Substitutions in a minibinder against a MalT-like TPR protein

A tyrosine on a loop, with a tryptophan just beyond it, marks this site on the MalT-like TPR region domain-containing protein from Micrococcaceae. The binder set against it was a helical miniprotein of 75 residues. All structures and outcomes here were computed, and none was confirmed by experiment.

Target sequence: MAGGVLGKGGRSVGPEGEIWHTDPSSLRDVVLDQAAMKAGLGEYPSLERVWALSLLDRGQQAVAEGQVLLTGSTDRFRPLLVLAHAYQRQYRWHEAALLQEEALRLARSPAREALVRYEIGRRFFDEALYRDAAAELEWAYDLYRTAGRERLARVCRQALHRAREVLAATCVTDYPSV

Starting binder: MTEGERYVRAHLKKAFNILVYGGMSEEEAKRELREIVAELFPGVSPEERIENAREYLGRLEEVVERAFRVVEARR

A model of the two together, with the target as the first chain:
């Protein structure tokens, strides 16, 4: 996914959908080929390695290496998002949120803002805060669509539809408790 | 907070949020959640759930799934 958290570097983890993908139901990233991902750990660049460690359920190592990567990086945007993702997978939602807030302040383009809001939306979904998730995902969708990033807009739209599906399944009808 | 505490608390919070989103008051959601946990963890202390959270991950996920089913049944 060229415009995702890994950017162009995501290709070193393999073609999209062969080694890992985003599960459409949980909005979490899932390893499809553990052996291939493990075999690549020694060769992945630092950003991709932190991502792979997170997906292989090596969260403590992912956080430790992600912090080193962030400290050593002049462009902090993608390291912040990769580290936030590692925290989120360990249910460290507060730490993830702080890093995503910083990444949002660093986002210099609508496409970078959309990426951060997509990640924030996935975190809210993970927290079962489905109304907040849908709001962020819709914002990300609108930013990508307006920027002409149709493939990324479709990814956001699918996530948005999932959040709305769960929201509708759990929401009270038009008779609110006051 | 230990890894086990995070895993247990995260799943319980998810289930709680689902129940409240489904129309329960916070008090109702807490009672329902306690019943779900008692059913899925018979004879298991809170400390044991925390110390063995990875072994119990499937049951923790079932707590979340049960919360969805409770909400669906109320519609």
């Amino acid at each position: 996914m060229a415009g995702g958290v890994l950017g162009k570097g995501g290709r070193s983890v393999g073609p999209e959908g062969e080694i890992w993908h985003t599960d459409p139901s949980s909005l979490r990233d899932v390893v499809l080929d553990q052996a291939a991902m493990k075999a690549g750990l020694g060769e992945y660049p630092s950003l991709e390695r932190v991502w792979a460690l997170s997906l292989l359920d090596r969260g403590q190592q992912a956080v430790a290496e992600g912090q080193v990567l962030l400290t050593g990086s002049t462009d902090r945007f993608r390291p912040l998002l990769v580290l936030a993702h590692a925290y989120q997978r360990q249910y460290r939602w507060h730490e993830a949120a702080l890093l995503q807030e910083e990444a949002l302040r660093l986002a210099r383009s609508p496409a970078r803002e959309a990426l951060v809001r997509y990640e924030i939306g996935r975190r809210f979904f993970d927290e079962a805060l489905y109304r907040d998730a849908a709001a962020e995902l819709e914002w990300a969708y609108d930013l990508y669509r307006t920027a002409g990033r149709e493939r990324l807009a479709r990814v956001c739209r699918q996530a948005l539809h999932r959040a709305r599906e769960v929201l509708a399944a759990t929401c009270v009808t038009d008779y609110p408790s006051v | 907070m230990t890894e086990g505490e995070r895993y247990v608390r995260a799943h319980l919070k998810k289930a709680f949020n689902i129940l409240v989103y489904g129309g329960m008051s916070e008090e109702e959601a807490k009672r329902e959640l306690r019943e779900i946990v008692a059913e899925l963890f018979p004879g298991v202390s809170p400390e044991e759930r925390i110390e063995n959270a990875r072994e119990y991950l499937g049951r923790l996920e079932e707590v979340v799934e049960r919360a969805f089913r409770v909400v669906e049944a109320r519609r």

In the starting model, the binder's first helix ran from target Tyr91 and Trp93, past Ala128 and Tyr130, to Thr170. Its third helix reached target Asp57 at one end and the stretch from Val166 to Thr170 at the other. Each variant was made from the best design so far and compared with it. Substitutions always refer to the binder.

1. With K14E and I18V, the binder's predicted hold on the target loosened. In its first helix, Lys14 had formed a salt bridge with target Asp126 and rested against Ala128, while Ile18 grazed target Ala128, Tyr130 and Thr170. The variant could not be placed reliably. A glutamate near Asp126 may have been repelled, though the smaller valine could also have contributed.

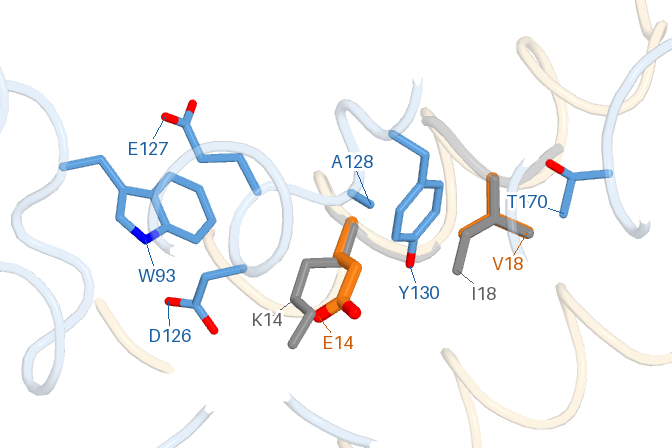
K14E and I18V are laid onto the earlier pose near target Asp126 and Ala128, with old side chains gray, new ones orange and target residues blue. Throughout, dashed lines are the polar contacts of just the one model drawn; some don't hold up in repeat predictions, and the text doesn't count them.

2. Y7I with E72R was predicted to be favorable for binding, and both were carried forward. Isoleucine in the first helix lay against target Tyr91, as tyrosine had. In the third helix, Arg72 brushed target Ala169, where Glu72 had made no lasting contact, while binder Tyr21 lost its packing against target Leu167. These small shifts did not explain the gain.

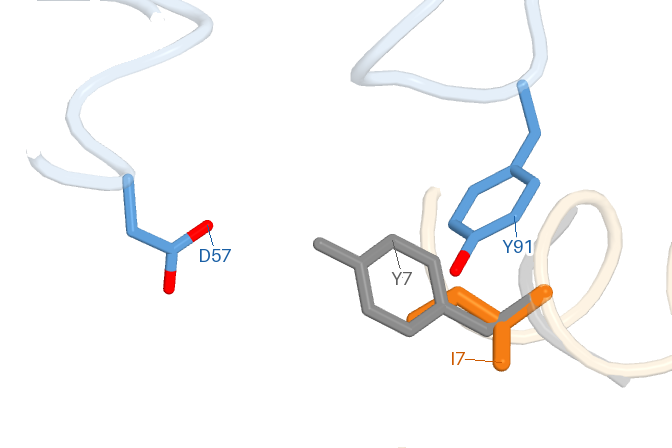
Y7I is shown with target Asp57 and Tyr91.

3. For I18L with Y21W, the predicted binding outlook was strongly negative. Binder Tyr21 had lain against target Leu129 and Tyr130 and hydrogen-bonded to the Tyr130 backbone, with Ile18 one helical turn away. No dependable pose emerged afterward. The larger indole or the differently branched leucine may have fitted poorly there.

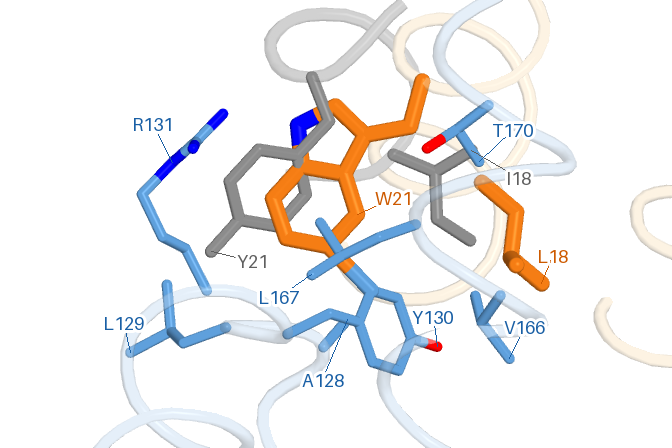
Y21W and I18L are shown with target Ala128, Leu129, Tyr130 and Thr170.

4. In terms of predicted binding, I18Y with R75V was a large step backward from the best design so far. The binder's terminal Arg75 had leaned on target Ala169 and hydrogen-bonded to its backbone. A valine side chain cannot donate such a bond, and tyrosine needs more room than Ile18 did. Either could have mattered, but the model gave no trustworthy placement.

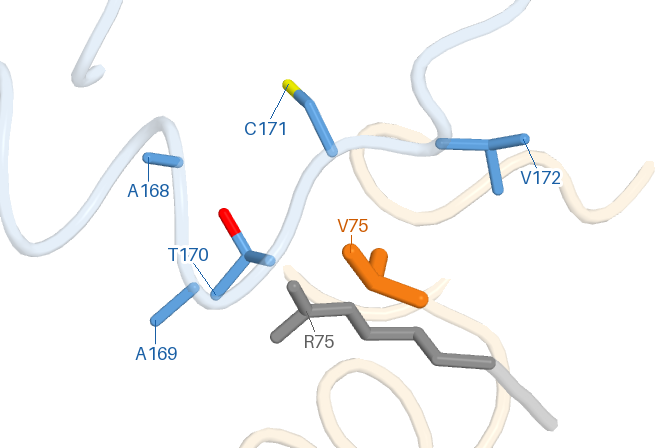
R75V is laid onto the earlier pose beside target Ala168, Ala169 and Thr170.

5. On this prediction, Y21Q with V71T would make binding much stronger, and both were kept. Binder Gln21 gave up the tyrosine's packing against target Leu129 and Tyr130, but hydrogen-bonded to the backbones of Ala128 and Tyr130, lay against Cys171 and made a main-chain bond with Val172. A flexible amide plausibly suited these backbone groups. Binder Thr71 only skimmed target Thr170, where valine had packed. Elsewhere, binder Ile18 settled onto target Ala128, and binder Arg75 lost its bond to target Ala169. Neither substitution was tested alone.

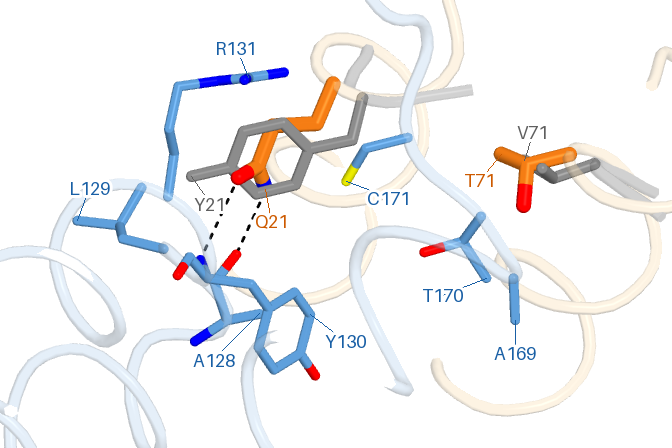
Y21Q and V71T are shown with target Ala128, Tyr130, Thr170 and Cys171.

6. With A10I and Q21E, the modelled hold loosened greatly, and the pose became uncertain. Binder Ala10 had nestled against target Tyr91 and Trp93, where isoleucine may have been too bulky. Glutamate kept the shape of Gln21 but replaced its hydrogen-bond donor with a negative charge, probably a poor match for the target's backbone carbonyls.

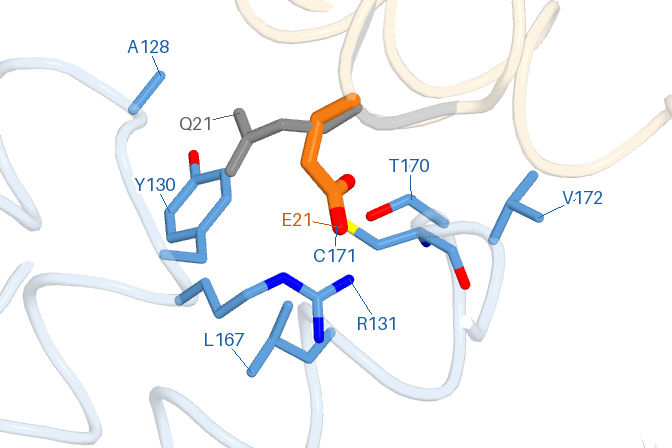
Q21E is laid onto the earlier pose near target Ala128, Tyr130 and Val172.

7. R6L with I18W was computed to be highly unfavorable. Binder Arg6 had hydrogen-bonded to the backbone of target Gln90 and lain along Arg92 despite their like charges, while binder Ile18 sat against target Ala128. No reliable arrangement was found for the variant. Leucine's lack of a side-chain donor and tryptophan's bulk were both plausible causes.

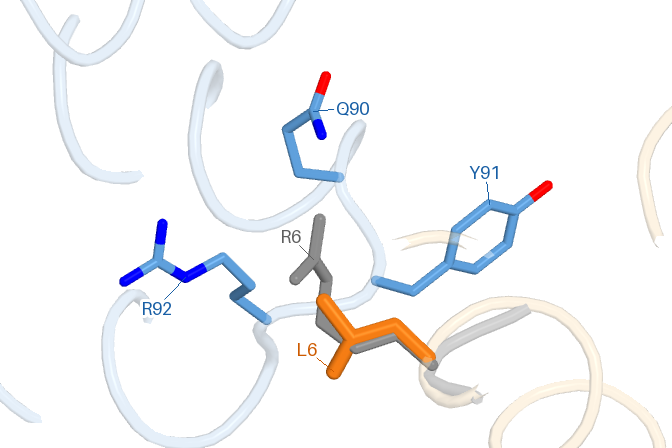
R6L is laid onto the earlier pose beside target Gln90, Tyr91 and Arg92.

8. For Q21L with I50A, the predicted binding outlook was positive, and this variant became the best design so far. Binder Leu21 traded the glutamine's hydrogen bonds for packing against target Leu167 and Thr170. Binder Arg75 regained its bond to the target's Ala169 backbone, while binder Phe68 came away from target Thr170. Position 50 in the third helix made no lasting contact before or after. Burial of leucine's nonpolar surface was therefore the likelier explanation, although an indirect effect of alanine remained possible.

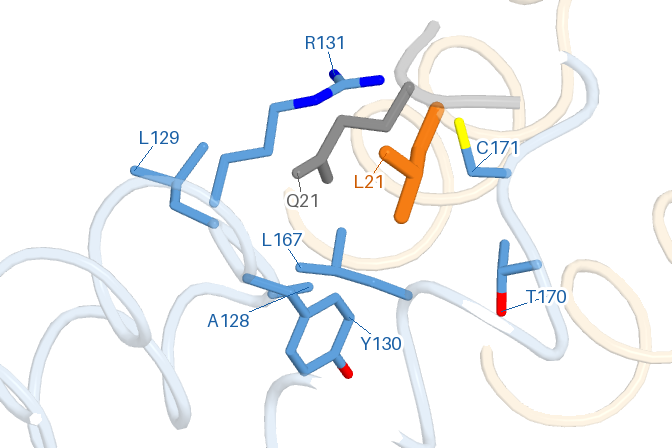
Q21L is shown with target Tyr130, Leu167 and Thr170.

9. In terms of computed binding, H11M with K14F was a step backward. Binder Met11 met target Tyr91, as histidine had. Binder Lys14 had by now been lying against target Trp93, Glu127 and Ala128, whereas Phe14 met target Ser26 and Phe125 in a different pose. A flexible, positive side chain may have suited the acidic surroundings better than a rigid ring.

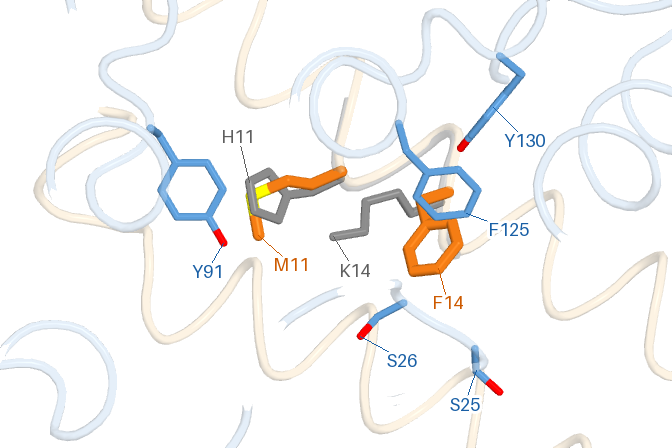
K14F and H11M are shown near target Ser26, Tyr91 and Phe125, with the old binder laid onto the new pose.

10. On this prediction, G22I with R75F would make binding much weaker. Binder Ile22 pressed against target Thr170, which glycine had only grazed. Phe75, however, found no steady partner, whereas arginine had rested on target Ala169 and bonded to the backbones of Ala168 and Ala169. Carbonyls at a helix end suit arginine's donors, so this loss may have outweighed the added packing.

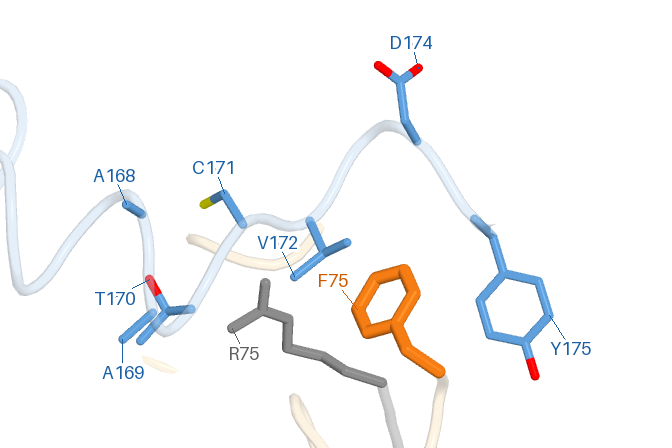
R75F is shown with target Ala168, Ala169 and Thr170.

11. With I7W and H11M, the binder's expected hold loosened. Both first-helix positions still lay against target Tyr91, but the salt bridge from binder Arg54 to target Asp57 disappeared. The large tryptophan may have disturbed that pairing, although methionine could not be excluded as the cause.

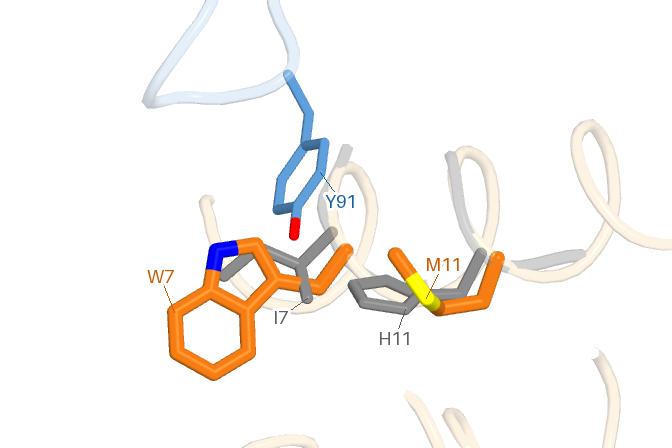
I7W and H11M are shown with target Tyr91.

12. A10M with L21I was predicted to be very unfavorable, and the binder had no well-defined position. Methionine lengthened the side chain where Ala10 had fitted against target Tyr91 and Trp93, so crowding was again a possibility. Isoleucine also branches closer to the backbone than leucine, which could have spoiled the fit against target Leu167 and Thr170.

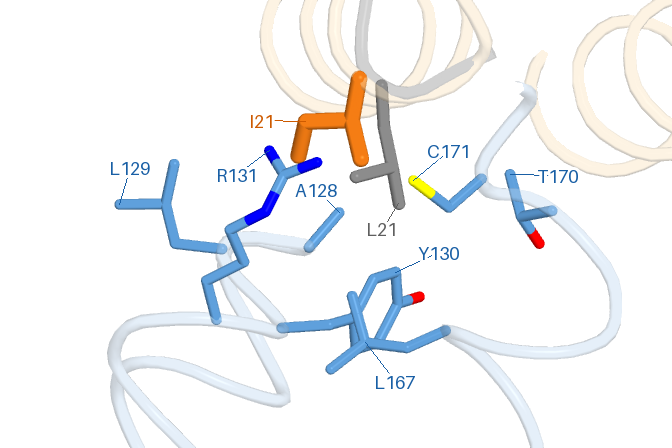
L21I is laid onto the earlier pose near target Tyr130, Leu167 and Thr170.

13. For H11F with R54V, the computed binding outlook was strongly negative. Binder Phe11 kept the histidine's contact with target Tyr91, but Val54 lost the arginine's salt bridge to target Asp57, and the pose changed. That charge pair may have anchored the third helix across a gap that a short, nonpolar valine could not span.

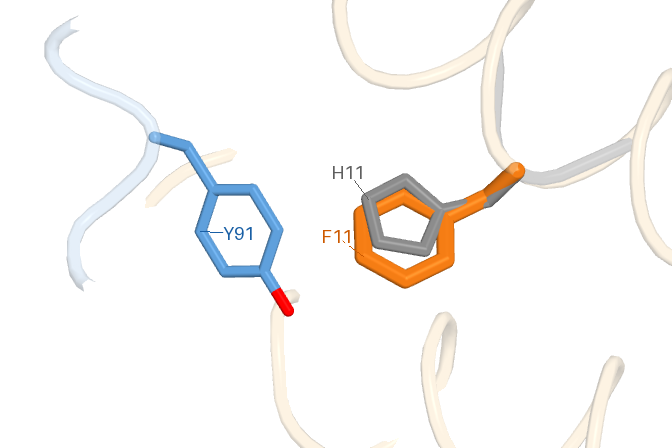
H11F is shown beside target Tyr91, with the old binder laid onto the new pose.

14. In terms of modelled binding, I18E with R75M fell behind the best design so far. The binder adopted another pose, in which Glu18 formed a salt bridge with target Arg162 in place of isoleucine's contact with Ala128. Met75 retained none of the arginine's bonds to target Ala168 and Ala169. The new charge pair apparently did not repay what was lost.

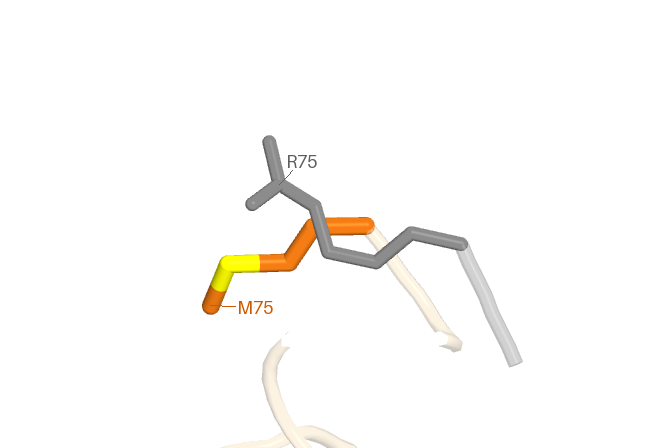
R75M is shown with the old binder laid onto the new pose and no target residue near enough to draw.

15. On this prediction, L21A with R54E would make binding far weaker. Binder Ala21 lost leucine's packing and only skimmed target Thr170, Cys171 and Val172. Glu54 reversed the charge that had paired with target Asp57, and binder Arg75 lost its bond to target Ala169. Target Thr170 gained a main-chain bond from binder Gly22 and packing from Phe68, but these seemed too little to compensate.

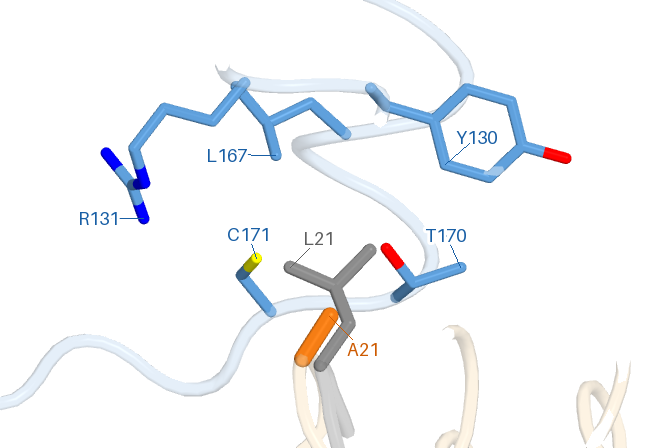
L21A is shown with target Leu167, Thr170 and Cys171.

16. With R6W and N17I, the predicted hold loosened sharply. Binder Arg6 had bonded to the backbone of target Gln90, and binder Asn17 to that of target Glu127 while resting against Ala128 and Leu129. The pose changed, and neither replacement kept a steady contact. The polar side chains may have been holding the first helix in register.

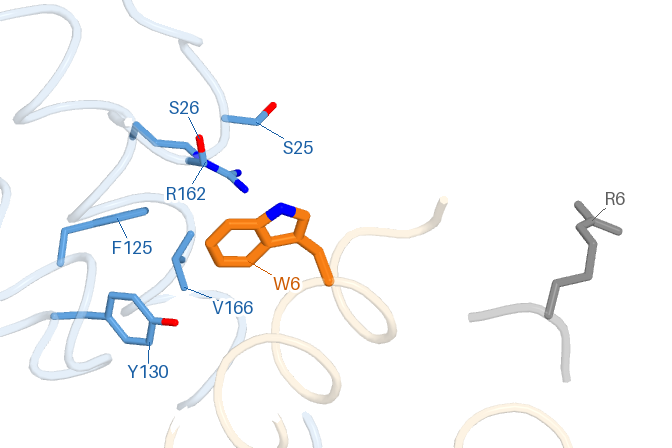
R6W is shown with target Ser26, Phe125, Tyr130 and Arg162, with the old binder laid onto the new pose.

17. L21S with E51Y was computed to be strongly unfavorable. Binder Ser21 merely brushed target Thr170 and Cys171 and no longer reached Leu167, although binder Phe68 regained its contact with target Thr170. Binder position 51 had no steady partner in either form. As with alanine, the result suggested that a small side chain left the space at position 21 underfilled.

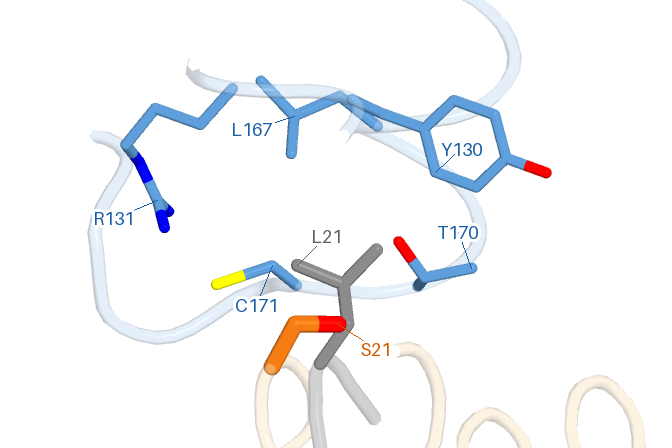
L21S is shown with target Leu167, Thr170 and Cys171.

18. For R72W with R75I, the expected binding outlook was markedly negative. Binder Trp72 only grazed target Ala169, as arginine had. Ile75 lost the backbone bonds to target Ala168 and Ala169 and made just glancing contact with Cys171 and Val172. The loss of the terminal arginine's hydrogen bonds was again the more direct explanation.

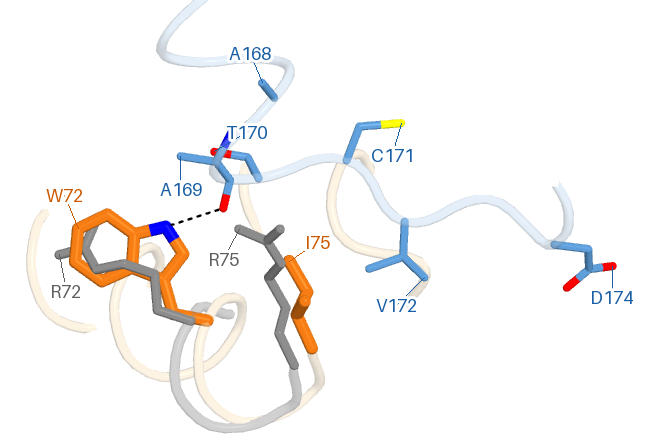
R75I and R72W are shown with target Ala168, Ala169, Cys171 and Val172.

The best design overall was variant 8, which differed from the start by Y7I, Y21L, I50A, V71T and E72R. It was predicted to bind far better than the starting design, and its interface was modelled with confidence.

Final binder: MTEGERIVRAHLKKAFNILVLGGMSEEEAKRELREIVAELFPGVSPEERAENAREYLGRLEEVVERAFRVTRARR

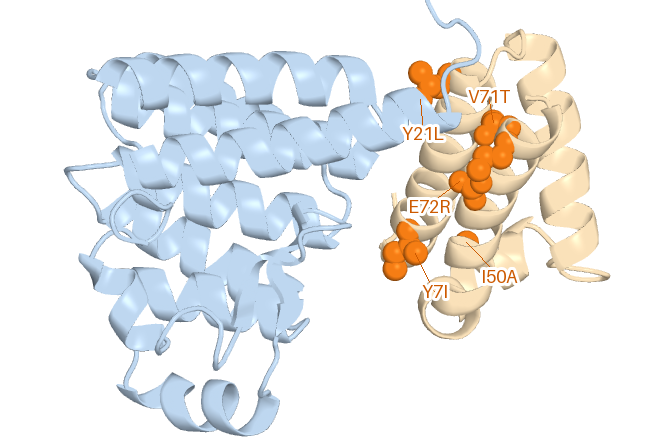
The whole final complex is shown with the target pale blue, the binder pale orange and the side chains that differ from the start as orange spheres.

Against this target, the predictions favored compact packing along the binder's first helix. Ile7, Ala10 and His11 gathered around target Tyr91, Ile18 covered target Ala128, and Leu21 lay against target Leu167 and Thr170. Position 21 did best with a medium-sized side chain, either leucine for packing or glutamine for backbone bonds. On the third helix, Thr71 met target Thr170, and Phe68, which was never varied, met target Tyr130 and Val166.

The predictions also favored polar anchors around that packing. Binder Arg6, Asn17 and Arg75 bonded to the target backbone at Gln90, at Glu127, and at Ala168 and Ala169, respectively. Binder Arg54 paired with target Asp57, and binder Lys14 lay beside target Glu127. Because substitutions came in pairs, the things to avoid remained inferences: nonpolar replacements for those anchors, extra bulk at binder positions 10 and 18, very small residues or tryptophan at 21, and negative charge at 14, 18, 21 or 54.